Mutations in a nanobody designed against a RelE/ParE family toxin

The target was a type II toxin-antitoxin system toxin of the RelE/ParE family, from Roseobacteraceae; the sequence may represent a single domain. The site was a largely helical surface bordered by strands.

Target sequence: MKPKRVTPAADEALAAIFDYINADNPEAAARYYSTALDTFFGLPDGFVPHRASDSLPEVIRALPVPGFGGYTLRIAILDDAVYLITALRPGLTDKMKDDRTLPGWDEV

Starting nanobody (VHH) sequence: QVQLQESGGGLVQAGGSLRLSCAASGSDVRGSNVTWYRQAPGKQREWVATMFSSGRIAYASSVEGRFTLSRDNAKNTVYLQMNSLKPEDTAVYYCNLLDGRGDYWGQGTQVTVSS

Structure prediction before any mutation:
Amino acid sequence: MKPKRVTPAADEALAAIFDYINADNPEAAARYYSTALDTFFGLPDGFVPHRASDSLPEVIRALPVPGFGGYTLRIAILDDAVYLITALRPGLTDKMKDDRTLPGWDEV
Amino acid sequence: QVQLQESGGGLVQAGGSLRLSCAASGSDVRGSNVTWYRQAPGKQREWVATMFSSGRIAYASSVEGRFTLSRDNAKNTVYLQMNSLKPEDTAVYYCNLLDGRGDYWGQGTQVTVSS
């Protein structure tokens, strides 16, 4: 089974989204954070989510965060590990979502 | 192998104080996110506070102003200082650590606040 790894950029993105939700609803922020991690670490071995974008490398996949509409995770499925690359809020610019230089991708 | 050991729980009178410790081995608390949760009998687990790897700290509204997170890097330990304790703070308190490799949990420590 491949190990699962969280990149520094993904760690920062999760913290930033936590802070964003926490401004209005601390309990929802905590629920987002735990759900995002459970979703990533709970990804079944060999399961391949939908490709994140045509403009990104094929190994980069998108996961929705259950219960948080429009919030998604970006992962990279590589030979050595599955990496959490970043986390995205709803309403981020299309350029940021499609940029080949996703923050965590440079760290893998 | 990452292991977490919570300690510092006990019985205390309302208005009193306790300091919980989460001592880590196999991972540095300095580069990790450390979260305290609590769970009272018959209730869902409740978020208490998080210290992010950046050093930023967030608290649940129910504990803000009364509880304080701090870190001792030399001892690889995160502390939860709990002041002005209320009976509703009674629970098993759990430490969680997220590093780049995984999401780890301690065994929990019981806090009981009597009237």

The helices presented hydrophobic residues, including Phe18, Tyr33, Leu37 and Phe41, among the acidic Asp11, Asp19 and Asp38. Lys4, Arg5, Val6 and Tyr83 lay in strands. Numbering was sequential along each chain and followed no antibody scheme.

All structures and binding outcomes were computer predictions, with nothing measured. Each step introduced nanobody mutations into the baseline, the best design up to that point, and was compared with it.

Step 1. N33F replaced a CDR1 asparagine that hydrogen-bonded to target Asp11 and Tyr33. Predicted binding was sharply reduced, and the baseline was kept. No reliable complex emerged, possibly because phenylalanine added bulk and could make neither hydrogen bond.

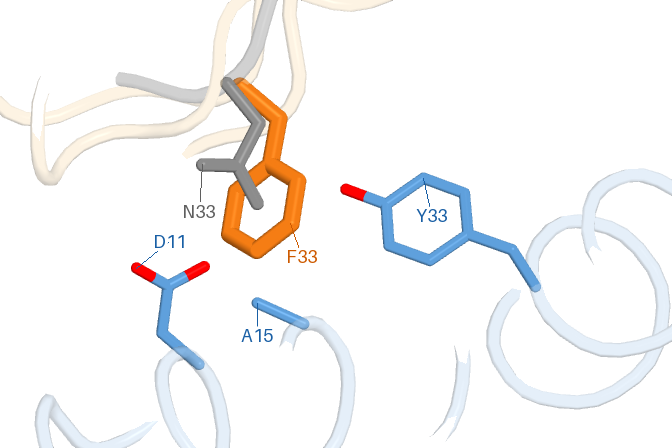
N33F overlaid on the earlier pose near target Asp11, Ala15 and Tyr33, with the old side chain gray, the new one orange and target residues blue. These views use one predicted model apiece and draw its polar contacts as dashes; the text goes by what most predictions agree on, which may be fewer bonds.

Step 2. S53A removed a CDR2 hydroxyl from a position hydrogen-bonded to target Asp11. The predicted effect was strongly negative, and the mutation was dropped. The variant could not be placed with confidence, suggesting that this small polar group helped to anchor the nanobody.

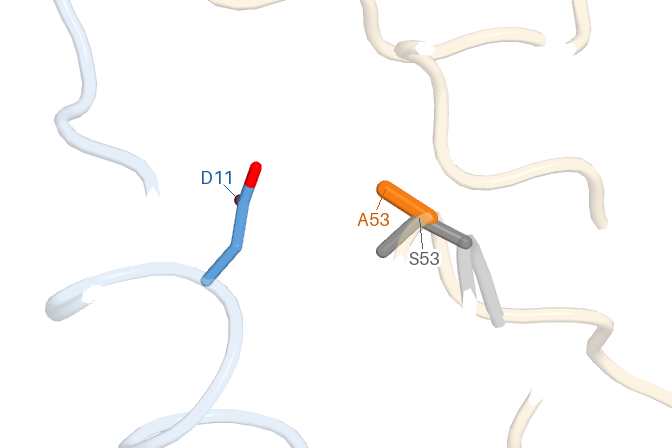
S53A beside target Asp11.

Step 3. R56A shortened the CDR2 arginine that formed a salt bridge with target Asp19. The variant was predicted to bind far more weakly and was discarded. Its binding mode was uncertain; alanine had neither the charge nor the reach to pair with the aspartate, which probably explained the loss.

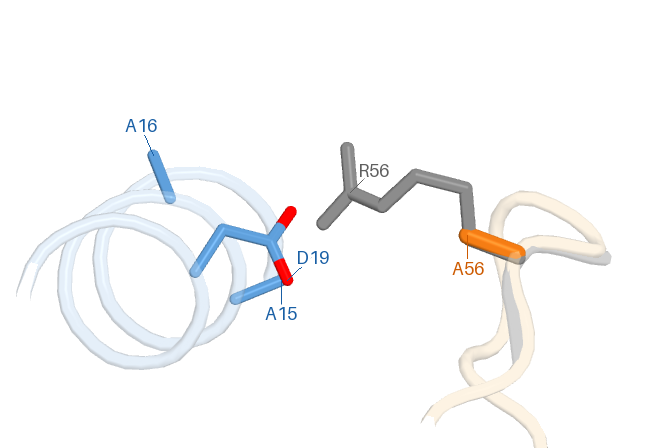
R56A overlaid on the earlier pose near target Ala15, Ala16 and Asp19.

Step 4. F52R exchanged a CDR2 ring that rested against target Ala15, Phe18 and Tyr33. This was predicted to be very harmful, so Phe52 stayed. No dependable pose was obtained. A flexible, charged side chain was presumably a poor substitute on this hydrophobic patch.

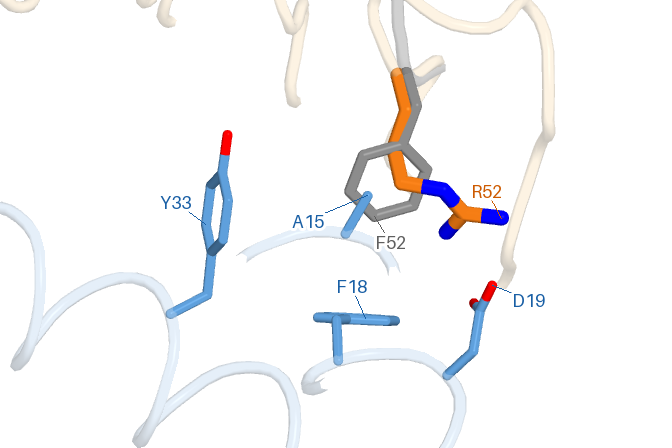
F52R overlaid on the earlier pose near target Ala15, Phe18, Asp19 and Tyr33.

Step 5. L98F and G100Y were introduced together in CDR3. Leu98 had touched target Leu37 and Phe41, while Gly100 had made a backbone-to-backbone hydrogen bond with target Val6. Predicted binding was improved, and both mutations entered the baseline. Phe98 kept the leucine's partners and added Val6 and Tyr33, Tyr100 lay against target Thr7, Pro8 and Tyr83, and framework Tyr37 gained contact with target Ser34. The rings probably buried more surface, although their contributions could not be separated.

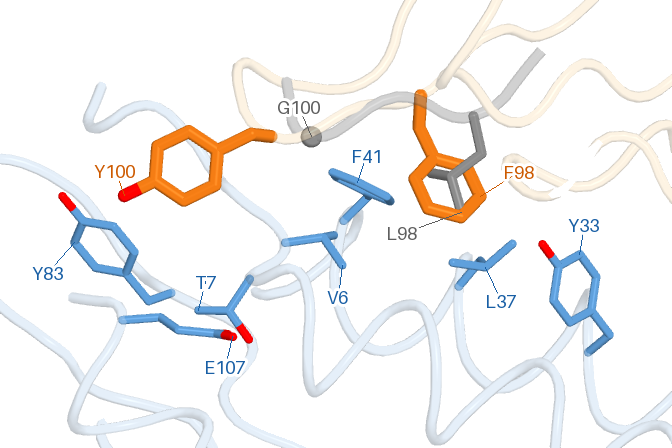
L98F and G100Y with target Val6, Thr7, Tyr33, Leu37, Phe41 and Tyr83.

Step 6. D99N neutralized a CDR3 aspartate that only grazed target Val6. The variant was predicted to bind more tightly and became the baseline. Asn99 made the same marginal contact, so the contacts did not explain the gain.

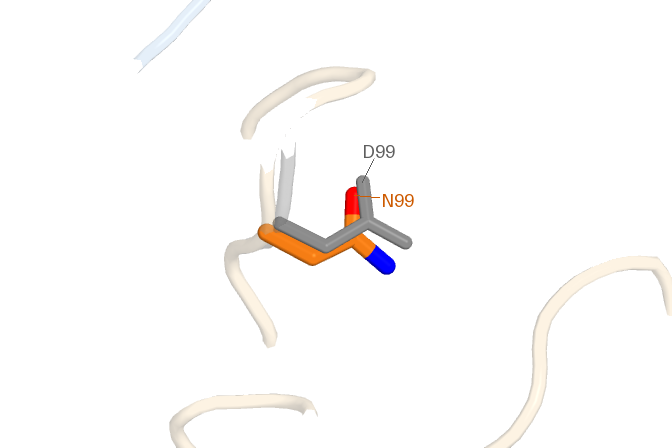
D99N, with no target residue close enough to be drawn.

Step 7. R101E reversed the charge of a CDR3 residue that by then only brushed target Lys4 and Arg5. The predicted effect was positive, and the mutation was carried forward. Glu101 was equally peripheral, but an acid probably suited these two basic neighbors better than another positive charge had.

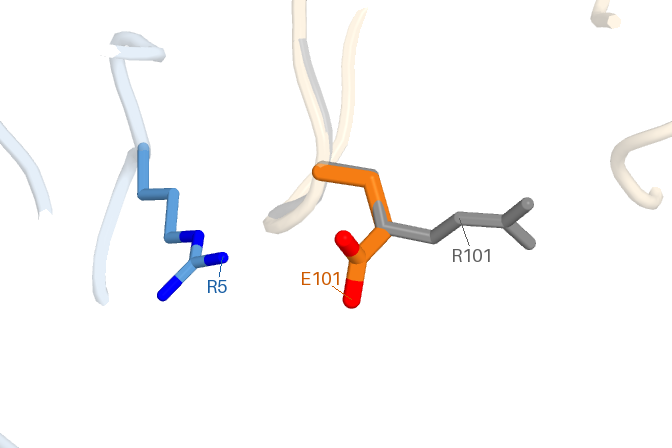
R101E beside target Arg5.

Step 8. D103Y put a ring in place of the CDR3 aspartate lying against target Phe41. Predicted binding was reduced, and Asp103 was retained. Tyr103 touched target Leu37 and Phe41 and hydrogen-bonded to Asp38, while nanobody Asn33 gained a hydrogen bond to target Tyr33. However, Phe98 lost target Phe41, and Tyr100 lost target Tyr83, which by then was its partner along with Arg5 and the Val6 backbone. The extra bulk may have disturbed the seating of the loop.

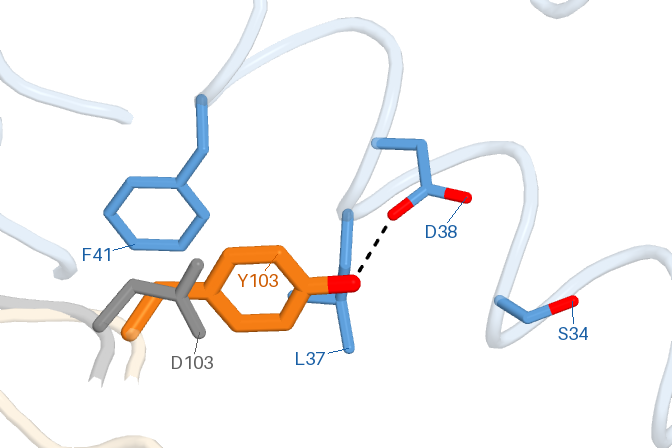
D103Y with target Ser34, Leu37, Asp38 and Phe41.

Step 9. S53Y enlarged the CDR2 serine that hydrogen-bonded to target Asp11. The variant was predicted to bind more weakly and was not kept. Tyr53 leaned on Asp11 without bonding to it, and nanobody Tyr100 lost its backbone hydrogen bond to target Val6. Together with S53A, this suggested that the position needed a hydroxyl at serine's short reach, for which packing compensated only partly.

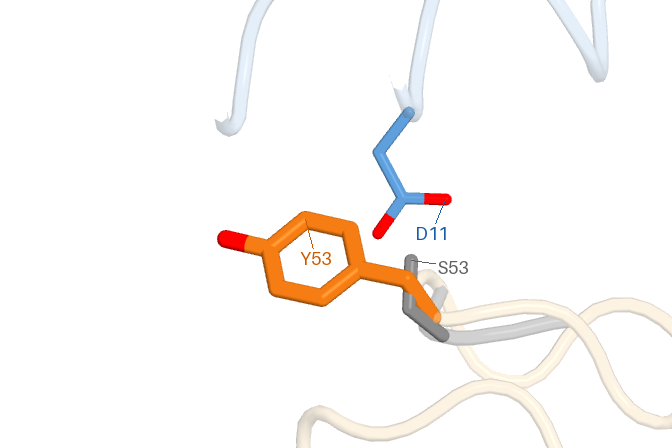
S53Y beside target Asp11.

Step 10. N33Y replaced the CDR1 asparagine, still hydrogen-bonded to target Asp11. Predicted binding was greatly reduced, and the baseline stood. As with phenylalanine, no trustworthy complex was found. A ring apparently could not stand in for the compact amide, even when it carried a hydroxyl.

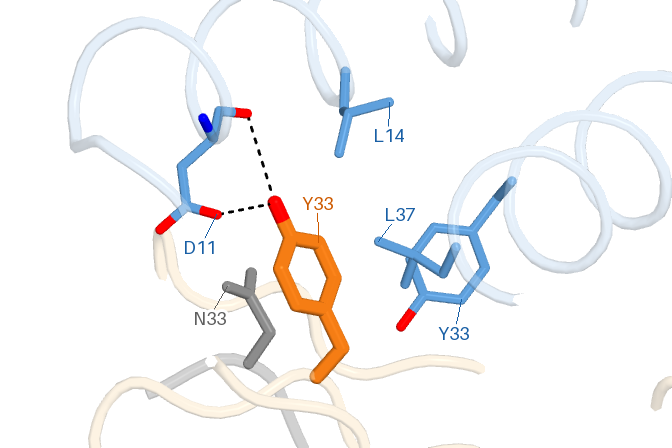
N33Y with target Asp11, Leu14, Tyr33 and Leu37.

Step 11. N99D and Y100R were combined in CDR3. Asn99 had skimmed target Val6, and Tyr100 had packed against Arg5 and Tyr83 while bonding to the Val6 backbone. The pair was predicted to be very harmful and was rejected. Asp99 made no consistent contact; Arg100 kept the backbone bond but rested on target Pro8 instead. Undoing step 6, losing the ring and placing a positive charge near Arg5 could all have contributed.

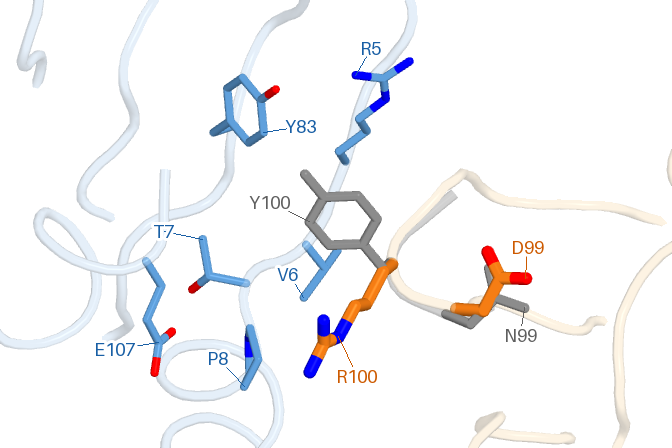
N99D and Y100R with target Arg5, Val6, Thr7, Pro8, Tyr83 and Glu107.

Step 12. R56K altered the CDR2 salt-bridge partner of target Asp19, and G102H enlarged a CDR3 glycine at the fringe of target Lys4 and Phe41. The predicted effect was strongly negative, so neither was adopted. The nanobody took a different pose, with Lys56 against target Ala15 and Tyr33 and His102 lacking a stable contact. Keeping a positive charge had not preserved the salt bridge, but either mutation could have caused the shift.

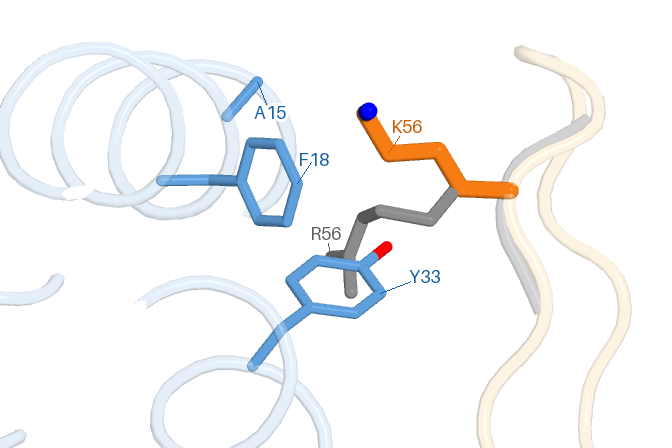
R56K with target Ala15, Phe18 and Tyr33, with the earlier nanobody overlaid on the variant's pose.

Step 13. T50G removed a CDR2 side chain that touched target Tyr33. Predicted binding was essentially unchanged, and Thr50 remained. Gly50 made no persistent contact. The threonine was probably dispensable because nanobody Phe52 and Phe98 also covered that tyrosine.

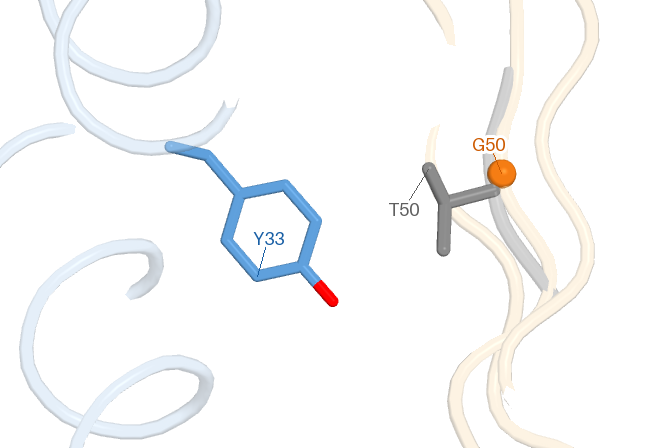
T50G beside target Tyr33.

Step 14. N33G removed the CDR1 amide bonded to target Asp11, while Y100R replaced the CDR3 residue engaging target Arg5, Val6 and Tyr83. The variant was predicted to bind much more weakly and was set aside. Gly33 scarcely reached Asp11, and Arg100 touched target Pro8 and hydrogen-bonded to Arg5 and the Glu107 backbone. Nanobody Trp47, Phe52 and Ser53 gained contacts, but Phe52 lost target Phe18, Phe98 lost target Tyr33, and nanobody Tyr37 lost target Ser34. Disrupted packing and the missing Asn33 bond plausibly outweighed the gains, though neither mutation was isolated.

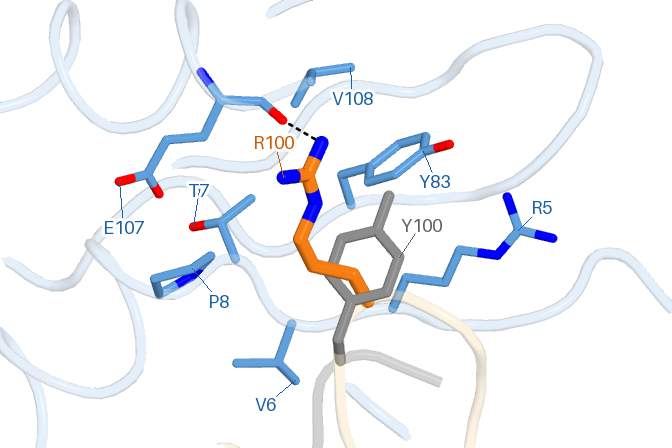
Y100R with target Arg5, Val6, Thr7, Pro8, Tyr83 and Glu107.

Step 15. Y100H and D103E changed two CDR3 residues, the first contacting target Arg5, Val6 and Tyr83, the second Phe41. Together they were predicted to be harmless but offered no clear gain, and the baseline was kept. His100 retained only the backbone bond to Val6. Glu103 still touched Phe41, with its charge near that of target Asp38. The tyrosine's packing therefore appeared not to be essential, at least in this combination.

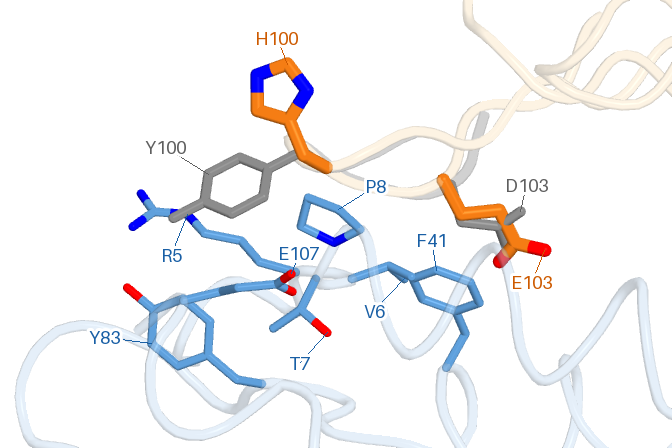
Y100H and D103E with target Arg5, Val6, Pro8, Phe41 and Tyr83.

Step 16. F98L restored the starting leucine where phenylalanine had contacted target Val6, Tyr33, Leu37 and Phe41, and D103S replaced the aspartate on Phe41. Predicted binding was about unchanged, and neither mutation was retained. Leu98 touched only Leu37 and Phe41, and Ser103 stayed on Phe41. Nanobody Tyr100 traded target Tyr83 for Thr7, while Glu101 formed a salt bridge with target Arg5, which may have offset the lost packing.

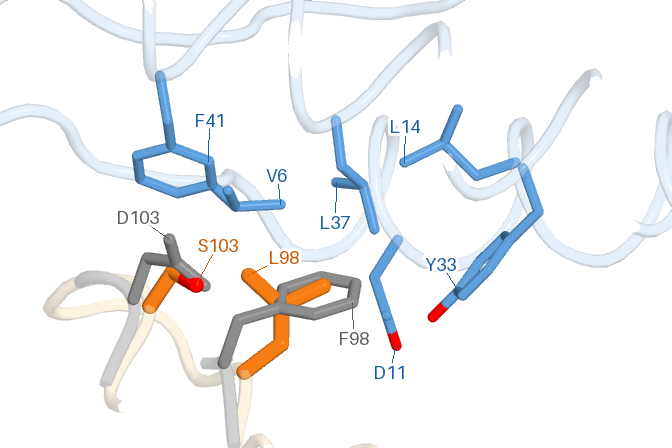
F98L and D103S with target Val6, Tyr33, Leu37 and Phe41.

The best design was the baseline established at step 7, carrying L98F, D99N, G100Y and R101E. It had a confidently modelled interface and was predicted to bind far more tightly than the starting nanobody.

Final sequence: QVQLQESGGGLVQAGGSLRLSCAASGSDVRGSNVTWYRQAPGKQREWVATMFSSGRIAYASSVEGRFTLSRDNAKNTVYLQMNSLKPEDTAVYYCNLFNYEGDYWGQGTQVTVSS

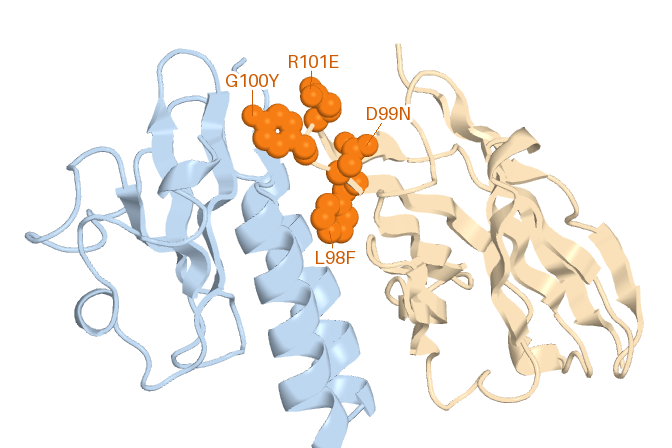
The final complex, with the target pale blue, the nanobody pale orange and side chains that differ from the start as orange spheres.

Against this target, the predictions favored polar anchors around a hydrophobic center. Target Asp11 was best served by the compact hydrogen-bond donors Asn33 and Ser53 of the nanobody, and Asp19 by Arg56. Target Ala15, Phe18 and Tyr33 suited the aromatic Phe52, while Thr50 was dispensable. Nanobody Trp47 and Ala58 also covered Phe18, Tyr37 touched Ser34, and Arg45 paired with Asp38, but these four positions were never varied.

In CDR3, the predictions favored a hydrophobic residue at 98 against target Leu37 and Phe41, and tyrosine or possibly histidine at 100, with its backbone bonded to target Val6. Asparagine was preferred to aspartate at 99, and glutamate to arginine at 101, near target Lys4 and Arg5. Position 103 accepted small or acidic residues in the combinations tried. The predictions argued against rings at 33, 53 and 103, alanine at 53 or 56, and arginine at 52. Arginine at 100 was also suspect, although it appeared only alongside other mutations.